**Binder design against a DUF177 domain-containing protein: a step-by-step account**

The target was a DUF177 domain-containing protein from Campylobacterota, possibly one domain of it: MKISFDKISATPKSFNLALNDVVFSGALSKIDFNTVKLNGELKGDMEVCCDRCGIVFKTAIEQPLNLELSQKIGQNKDNLDIIEFLNGTIDLEYILQSEIDSIRSSYYYCQKCDGIEEFEVEI

The starting binder, an 87-residue miniprotein, was: GKPKIKIEFKFGNFHVIYYLSKPTKHAVFNEMKELLRKLLFRASLKKRLKLIEQFKDFKEDLKKAKNEEEIEEAIDIYLEIFKEILN

A model of the two together, with the target as the first chain:
């Protein structure tokens, strides 16, 4: 799902997007000429691999996602989630996939392998 | 006293420093994952896939590390790999 910056006003525009079993929903609203605020959430399930035995299983996700989307290069990069779409088009699937990839990068253990003892080693 | 682990990443105008006073593998992983998350939102689509692939290798290397020296080595290696991908 792609949305032009030109089609977003100060009035919130709702969106709902699914990728597999994850739903990304929220609203887009214009903050200034070059910037749109995204207020949303991810809900659903994703398949992950057990980091001990490799079995694939589903885990639930539910978390907020709040971003600023810019069509200009920003010099500010503190800890804010600012995404640059320099072609004037917001790609919501890109945003969803990137956040899913970040979430999937954690360690996961299935019920049979439950535990994270390998990470409790003092250094 | 125990040595503290420092994670420092500098690329262009992007500069973060994390200090770990209790350097467990869990703490190291969490800080490196937070760095990954920030990089994913700043990377092109092509570079995102490369970053994710390399972070998966970091997870395995961190899991296998036997001591503080091996953990610091893994951090240093993957910080350089991330810079190379972002170039």
């Amino acid at each position: 799902m792609k949305i032009s910056f030109d089609k977003i006003s100060a009035t919130p525009k709702s969106f709902n997007l699914a990728l597999n079993d994850v739903v990304f929903s929220g609203a887009l609203s214009k903050i200034d000429f070059n910037t749109v605020k995204l207020n949303g959430e991810l809900k659903g399930d994703m398949e992950v691999c057990c980091d001990r035995c490799g079995i694939v299983f589903k885990t639930a996700i539910e978390q907020p996602l709040n971003l600023e989307l810019s069509q200009k290069i920003g010099q500010n990069k503190d800890n804010l989630d600012i995404i640059e779409f320099l072609n004037g088009t917001i790609d919501l699937e890109y945003i969803l996939q990137s956040e899913i990839d970040s979430i999937r990068s954690s360690y996961y253990y299935c019920q049979k392998c439950d535990g994270i003892e390998e990470f409790e080693v003092e250094i | 006293g125990k040595p503290k682990i420092k994670i420092e990443f500098k690329f262009g105008n992007f500069h973060v420093i994390y200090y770990l006073s209790k350097p467990t593998k869990h703490a190291v992983f969490n800080e490196m994952k937070e760095l990954l998350r920030k990089l994913l939102f700043r990377a092109s689509l092509k570079k995102r896939l490369k970053l994710i692939e390399q972070f998966k290798d970091f997870k395995e290397d961190l899991k296998k590390a036997k001591n503080e020296e091996e953990i610091e080595e893994a951090i240093d290696i993957y910080l350089e790999i991330f810079k190379e991908i972002l170039n």

Every structure and every change in binding described here was computed, not measured at the bench.

Step 1. The first mutation was isoleucine in place of Phe29, in the binder's first helix. With it in place, the binder was predicted to underperform the parent, here the starting design, by a wide margin. Phe29 had rested against Ser106 and Tyr107, in a loop of the target. With isoleucine, the model no longer settled on a placement it could trust, so there were no new contacts to read. The likely reason is the loss of an aromatic ring beside Tyr107. The parent stayed as it was.

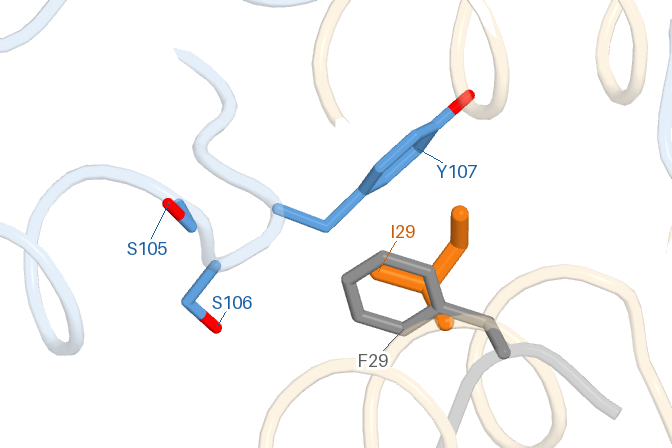
Isoleucine in place of the binder's Phe29, with the old side chain in gray, the new one in orange and the target's Ser105, Ser106 and Tyr107 in blue. These views use one predicted model apiece and draw its polar contacts as dashes; the text goes by what most predictions agree on, which may be fewer bonds.

Step 2. Next came valine in place of Lys59, in the binder's second helix. Carrying it, the complex with the target was predicted to be far less stable than the parent. Lys59 had been busy: it formed a salt bridge with the target's Asp51, its side chain hydrogen-bonded to the backbone of Ser106, and it lay against Tyr107. No dependable pose came back with valine. Valine has no charge to offer Asp51, which probably accounts for much of the loss. The starting design remained the parent.

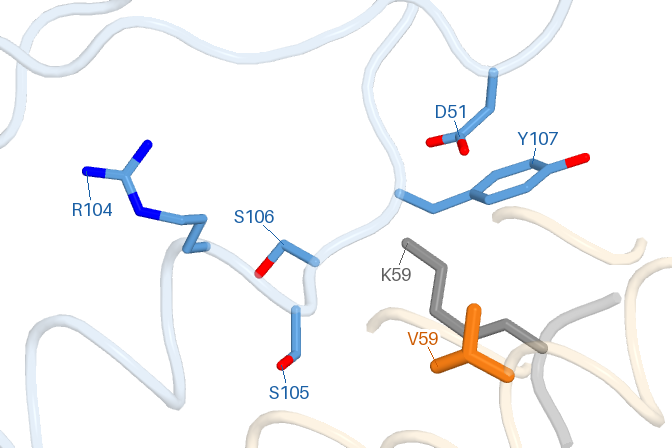
Valine in place of the binder's Lys59, shown with the target's Asp51, Arg104, Ser105, Ser106 and Tyr107.

Step 3. This step put valine in place of Phe41, near the end of the first helix. On the matter of this mutation, predicted binding suffered badly. Phe41 had sat against two greasy strand residues of the target, Leu67 and Ile83. The model could not place the valine version with any certainty. Valine is also greasy but much smaller, so it may have left the space beside those residues poorly filled. The parent was unchanged.

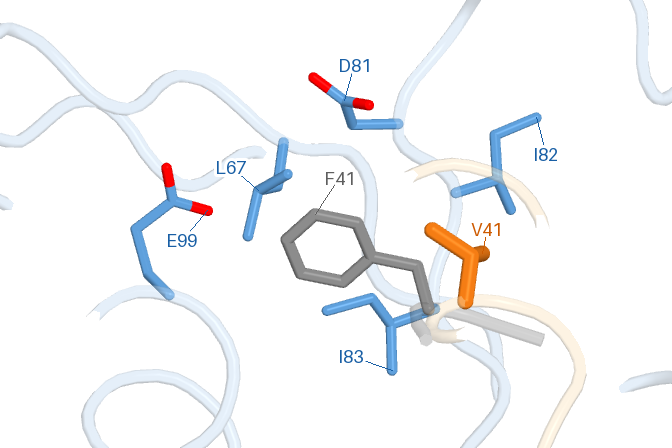
Valine in place of the binder's Phe41, laid onto the earlier design's pose, with the target's Leu67, Asp81, Ile82, Ile83 and Glu99.

Step 4. Four mutations arrived together: phenylalanine in place of Leu36, arginine in place of Leu45, glutamate in place of Lys59 and glycine in place of Leu62. When they were introduced into the parent, predicted binding was weakened severely, and the binder's position became unreliable. The three leucines had made only light contact, with the target's Ser105, Tyr94 and Tyr107 respectively. Lys59 had held the salt bridge to Asp51, and glutamate would set a negative charge against that negative residue. That is a plausible cause, but the four changes cannot be separated. The starting design carried on as parent.

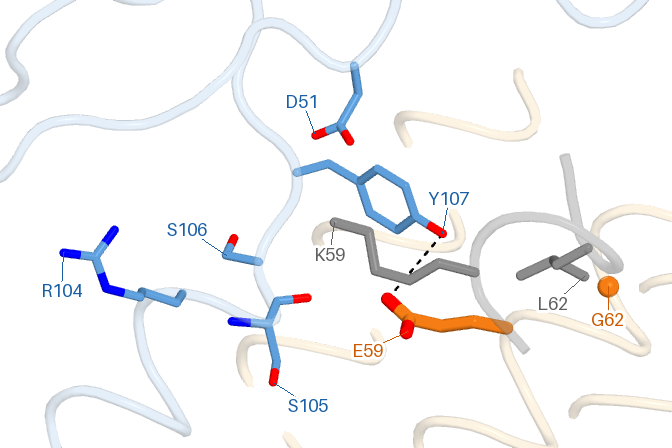
Glutamate in place of Lys59 and glycine in place of Leu62 on the binder, with the target's Asp51, Arg104, Ser105, Ser106 and Tyr107.

Step 5. Here isoleucine replaced Phe29 again, now joined by phenylalanine in place of Lys59. With both in place, the binder was expected to fall far short of the parent. The two original residues meet at the target's Ser106 and Tyr107, and Lys59 also reaches Asp51. No trustworthy arrangement emerged for the pair. Phenylalanine brings a ring to position 59 but no positive charge, so it probably could not stand in for lysine near Asp51. How much each mutation contributed is unknown. The parent did not change.

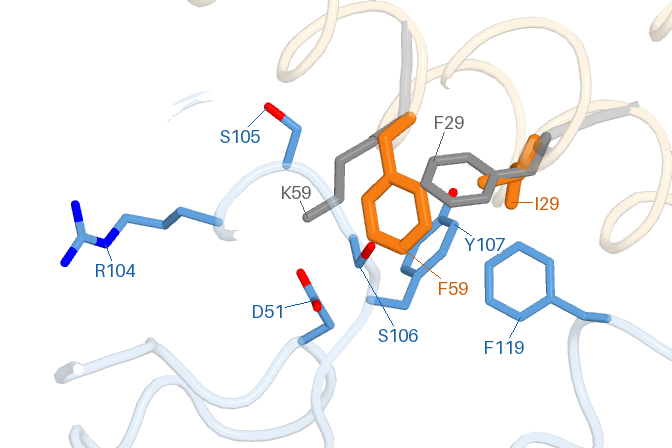
Phenylalanine in place of Lys59 and isoleucine in place of Phe29 on the binder, laid onto the earlier design's pose, with the target's Asp51, Arg104, Ser105, Ser106, Tyr107 and Phe119.

Step 6. The mutation was tyrosine in place of Arg42, at the tail of the first helix. Carrying it, the complex was predicted to be less stable than the parent, a clear loss though not among the largest. Arg42 had only grazed the target's Leu80, and the tyrosine version gave no pose worth interpreting. So slight a contact does not explain the result. The starting design was kept.

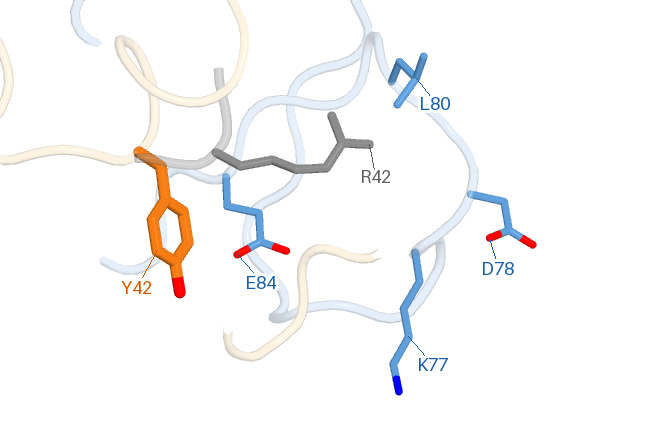
Tyrosine in place of the binder's Arg42, with the target's Lys77, Asp78, Leu80 and Glu84.

Step 7. Two mutations were paired: tyrosine in place of Phe41 and threonine in place of Leu62. On the matter of this pair, predicted binding suffered, again plainly rather than drastically. Phe41 had covered the target's Leu67 and Ile83, while Leu62, in the second helix, had only a faint touch on Tyr107. The model lost its grip on where the binder sat. Both changes add a polar group to a greasy side chain, but the pair alone could not show which one mattered. The parent stood.

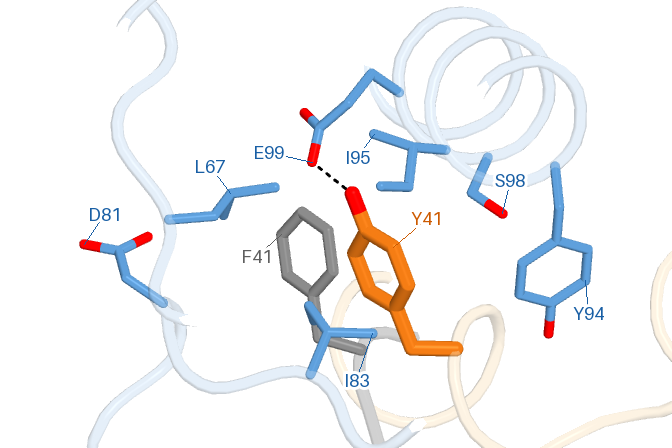
Tyrosine in place of the binder's Phe41, with the target's Leu67, Asp81, Ile83, Tyr94, Ile95, Ser98 and Glu99.

Step 8. Valine went in at two places, replacing Phe29 in the first helix and Glu68 in the third. When both were introduced into the parent, binding was predicted to be weakened, by a clear margin. Phe29 had lain against Ser106 and Tyr107 of the target; Glu68 had hardly met Ile123, the target's final residue. No settled pose was returned. Losing the ring at position 29 is the likelier problem, in keeping with the isoleucine result there, though the pair was not split. The starting design was still the parent.

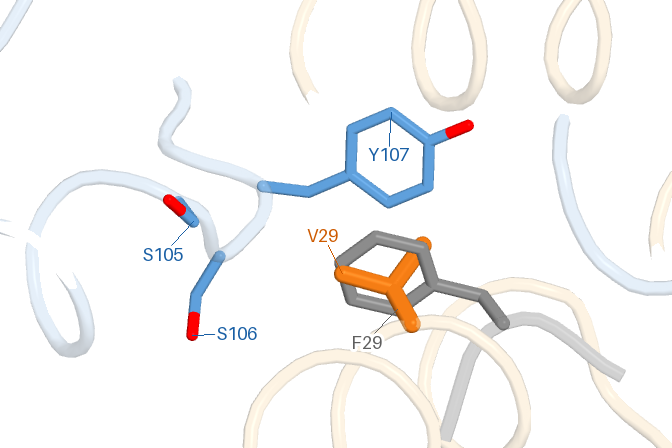
Valine in place of the binder's Phe29, with the target's Ser105, Ser106 and Tyr107.

Step 9. Tyrosine in place of Phe41 was then tried by itself. With it in place, the binder was predicted to outbind the parent by a wide margin. The old ring had touched Leu67 and Ile83. The tyrosine kept Ile83 and added the target's Tyr94, Ile95, Ser98 and Glu99, with a hydrogen bond to Glu99 and another from its own backbone to Tyr94. Ala43 gave up its backbone bond to Tyr94, while Lys25, through its backbone, and His26 gained bonds to Glu122. Tyrosine probably suits this spot because it is both aromatic and polar. The result also recasts step 7: with Tyr41 present, threonine at position 62 appears to have been the costly part. This design became the new parent.

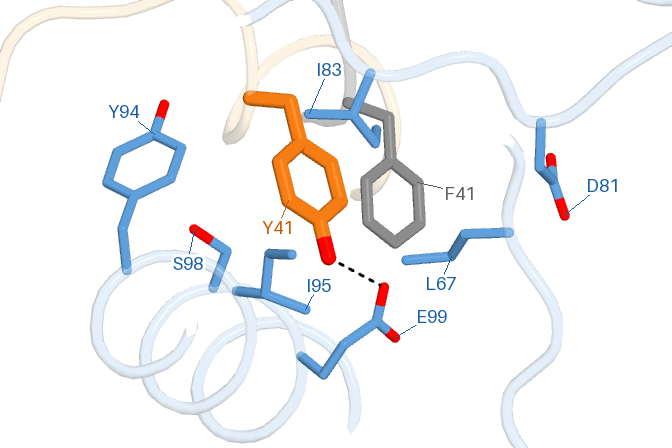
Tyrosine alone in place of the binder's Phe41, with the target's Leu67, Asp81, Ile83, Tyr94, Ile95, Ser98 and Glu99.

Step 10. The next mutation was serine in place of Asn67, in the loop before the third helix. Carrying it, the complex was predicted to be about as stable as the parent. Asn67 had brushed Ile123 of the target, and so did the serine. Elsewhere, Lys63 picked up contact with Phe119, with no visible benefit. One small polar residue had replaced another at the margin, so little change is unsurprising. The Tyr41 design remained the parent.

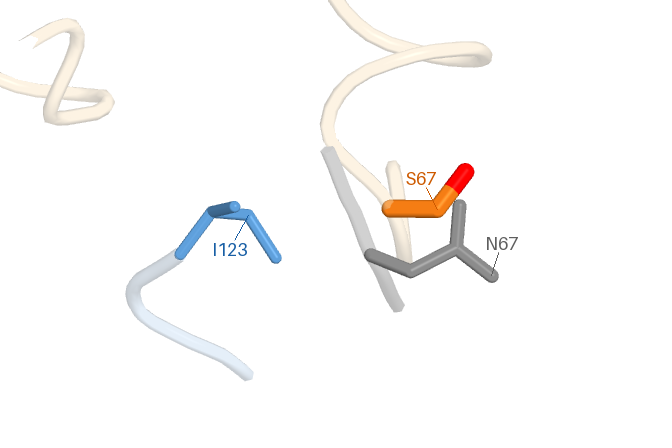
Serine in place of the binder's Asn67, with the target's Ile123.

Step 11. Valine took the place of Ile17, in the binder's second strand. On the matter of this mutation, binding was predicted to be essentially unaffected. Ile17 had made a glancing contact with the target's Asp78, and the slightly smaller valine made no lasting one. A greasy side chain probably had little to gain from a charged aspartate in the first place. The parent was retained.

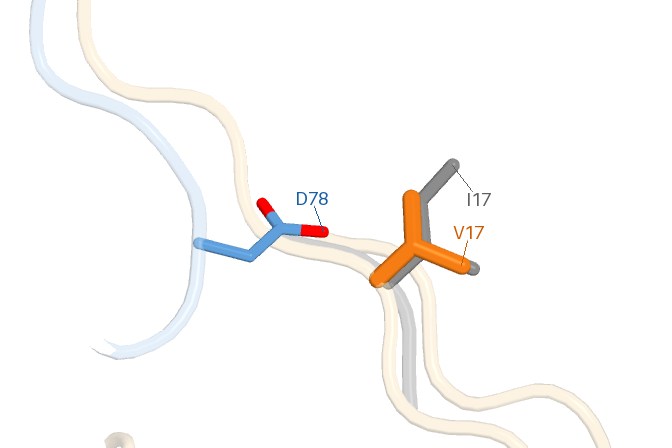
Valine in place of the binder's Ile17, with the target's Asp78.

Step 12. Four mutations came at once: leucine in place of Lys25, serine in place of Phe29, isoleucine in place of Lys59 and methionine in place of Ile71. When they were introduced into the parent, predicted binding was weakened drastically, and no reliable pose survived. Lys25 had met Phe119 and Glu122 of the target, Phe29 had covered Ser106 and Tyr107, and Ile71 had touched Ile123. Lys59 had kept its salt bridge to Asp51 and its side-chain bonds to the backbone of Ser105 and Ser106. Losing that lysine's charge probably hurt, but the set cannot be untangled. The Tyr41 design went forward.

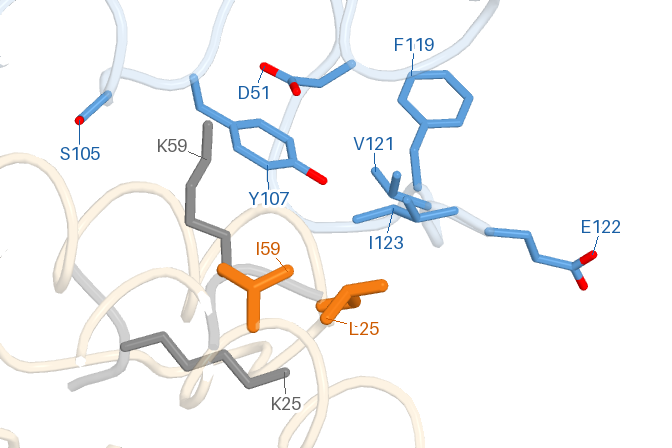
Isoleucine in place of Lys59 and leucine in place of Lys25 on the binder, with the target's Asp51, Ser105, Tyr107, Phe119, Val121, Glu122 and Ile123.

Step 13. The single mutation was histidine in place of Leu36, in the middle of the first helix. With it in place, the binder was predicted to underperform the parent heavily. Leu36 had made only passing contact with the target's Ser105, and the histidine version had no pose that could be relied on. Nothing in the earlier contacts accounts for so large a drop. The parent was kept.

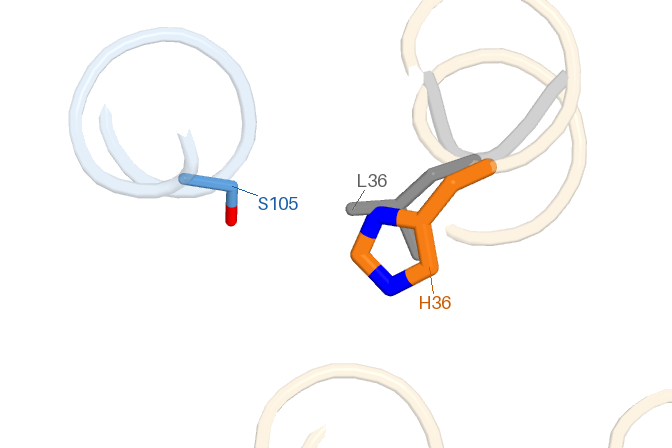
Histidine in place of the binder's Leu36, laid onto the earlier design's pose, with the target's Ser105.

Step 14. Four mutations were made together: phenylalanine in place of Tyr18, valine in place of Pro23, glutamate in place of His26 and alanine in place of Lys38. Carrying them, the complex was predicted to be more stable than the parent, by a clear margin. Position 26 lost its contacts with Phe119 and Glu122, and position 23 lost a marginal one. In exchange, Phe18, Ala38 and the unchanged Phe14 all came to rest against the target's Leu80, and Glu34 no longer crowded the like-charged Asp81. The greasy cluster around Leu80 may explain the gain, though no single mutation can claim it. This design became the parent.

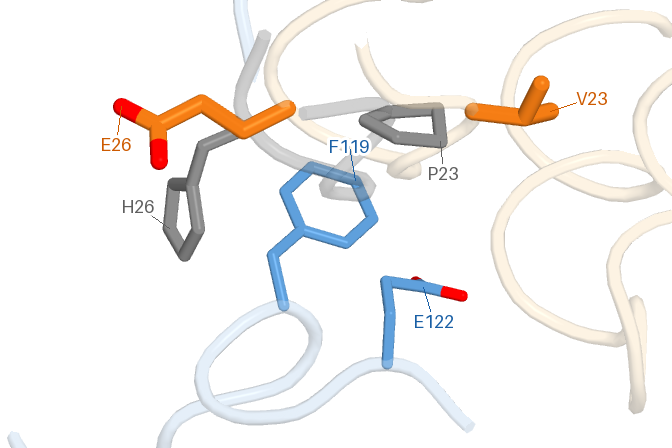
Glutamate in place of His26 and valine in place of Pro23 on the binder, with the target's Phe119 and Glu122.

Step 15. Lysine replaced Ile71, in the third helix. On the matter of this mutation, predicted binding suffered greatly. Neither residue held a steady contact with the target, yet the whole pose moved. Tyr41 lost its contacts with Tyr94 and Ile95, and Lys59 lost its contact with Ser105. The damage therefore appeared far from the mutation, and the contacts do not say how it arose. The parent from step 14 continued.

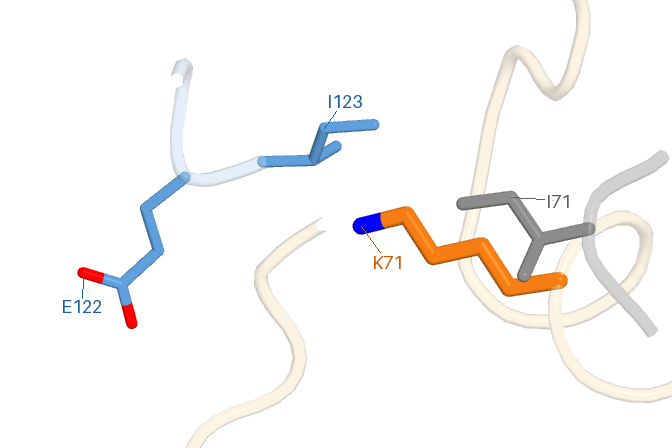
Lysine in place of the binder's Ile71, with the target's Glu122 and Ile123.

Step 16. The mutations were arginine in place of Glu34, glutamate in place of Leu40, tyrosine in place of Phe55 and arginine in place of Lys66. When all four were introduced into the parent, binding was predicted to be greatly weakened, with no believable pose. Leu40 had lain against the target's Asp101 and Ser102, and Phe55 against Ser105. Glu34 had skimmed Leu80, and Lys66 had no lasting contact. A glutamate at position 40 would probably be repelled by Asp101, but the blame cannot be assigned within the group. The parent held.

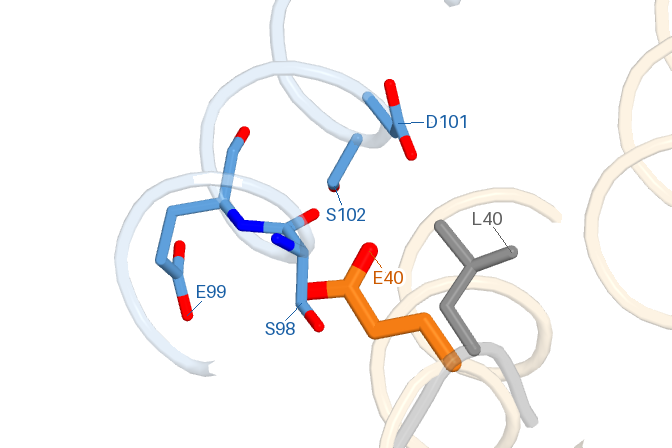
Glutamate in place of the binder's Leu40, laid onto the earlier design's pose, with the target's Ser98, Glu99, Asp101 and Ser102.

Step 17. Two neighbors in the first helix changed: leucine in place of Glu34 and histidine in place of Leu36. With both in place, the binder was predicted to outbind the parent clearly. The new residues touched the target as lightly as the old ones, at Leu80 and Ser105. Elsewhere, Arg42's side chain gained a hydrogen bond to the backbone of Ile82, and Ala43's backbone regained one to Tyr94, while Tyr41 lost its contact with Tyr94. Removing a negative charge from the neighborhood of Asp81 may have helped. Histidine at position 36 had failed alone in step 13, so its effect seems to depend on its surroundings, whether Leu34 or the changes from step 14. This design became the parent.

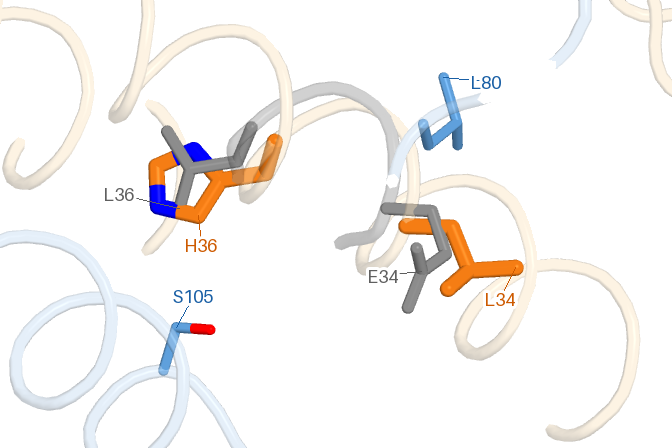
Leucine in place of Glu34 and histidine in place of Leu36 on the binder, with the target's Leu80 and Ser105.

Step 18. Tyrosine was placed at position 37 of the first helix, in place of Arg37. Carrying it, the complex was predicted to be far less stable than the parent. Arg37 had formed salt bridges with the target's Asp81 and Glu99 and had rested against Ser102. The tyrosine version gave no pose to trust. An uncharged ring probably could not replace a positive charge between two acids. The design from step 17 stayed in place.

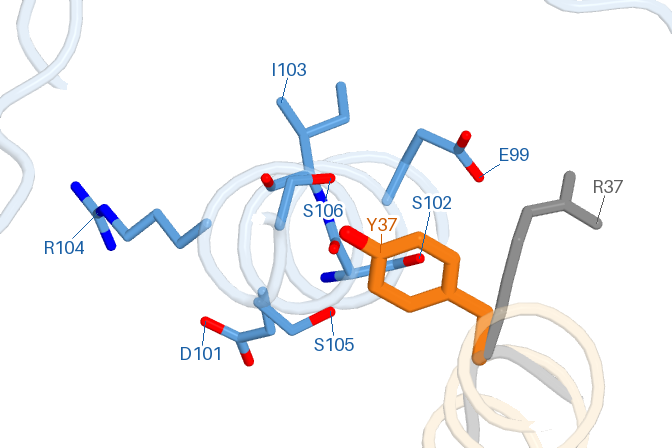
Tyrosine in place of the binder's Arg37, laid onto the earlier design's pose, with the target's Glu99, Asp101, Ser102, Ile103, Arg104, Ser105 and Ser106.

The best design overall was therefore the one from step 17, predicted to bind far better than the starting design. It carried Phe18, Val23, Glu26, Leu34, His36, Ala38 and Tyr41: GKPKIKIEFKFGNFHVIFYLSKVTKEAVFNEMKLLHRALLYRASLKKRLKLIEQFKDFKEDLKKAKNEEEIEEAIDIYLEIFKEILN

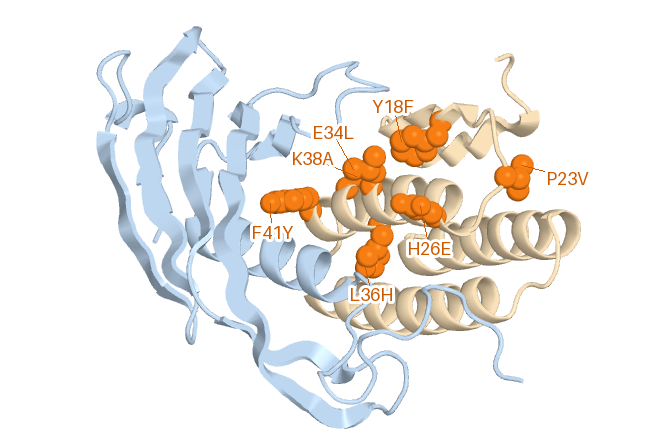
The whole final complex, with the target in pale blue, the binder in pale orange and the side chains that differ from the start as orange spheres.

So what did this target seem to want? The predictions favored a first helix that carried most of the interface, supported by the second. Position 41 called for tyrosine, which met both the greasy Ile83 and Ile95 and the polar Glu99; phenylalanine was weaker, and valine far weaker. Position 29 favored phenylalanine against Ser106 and Tyr107: isoleucine failed alone, and the valine and serine versions failed in company.

Positive charge mattered where the target was acidic. Arg37 answered Asp81 and Glu99, and tyrosine could not replace it. Lys59 answered Asp51, and valine alone was enough to undo it; glutamate, phenylalanine and isoleucine also failed there, though always alongside other mutations. Arg42 was worth keeping too, at least over tyrosine. Around Leu80, greasy residues such as Phe14, Val16 and Phe18 appeared welcome, but that support came from a grouped change.

The predictions advised against trading these charged anchors for neutral side chains, shrinking the ring at position 29 or 41, or adding negative charge near Asp51, Asp81 or Asp101, although the evidence on negative charge came only from combinations. They also urged care where contact was slight. Lysine at position 71 was costly, threonine at 62 looked harmful beside Tyr41, and histidine at 36 succeeded only in a changed setting. Positions 17 and 67, by contrast, tolerated their conservative swaps.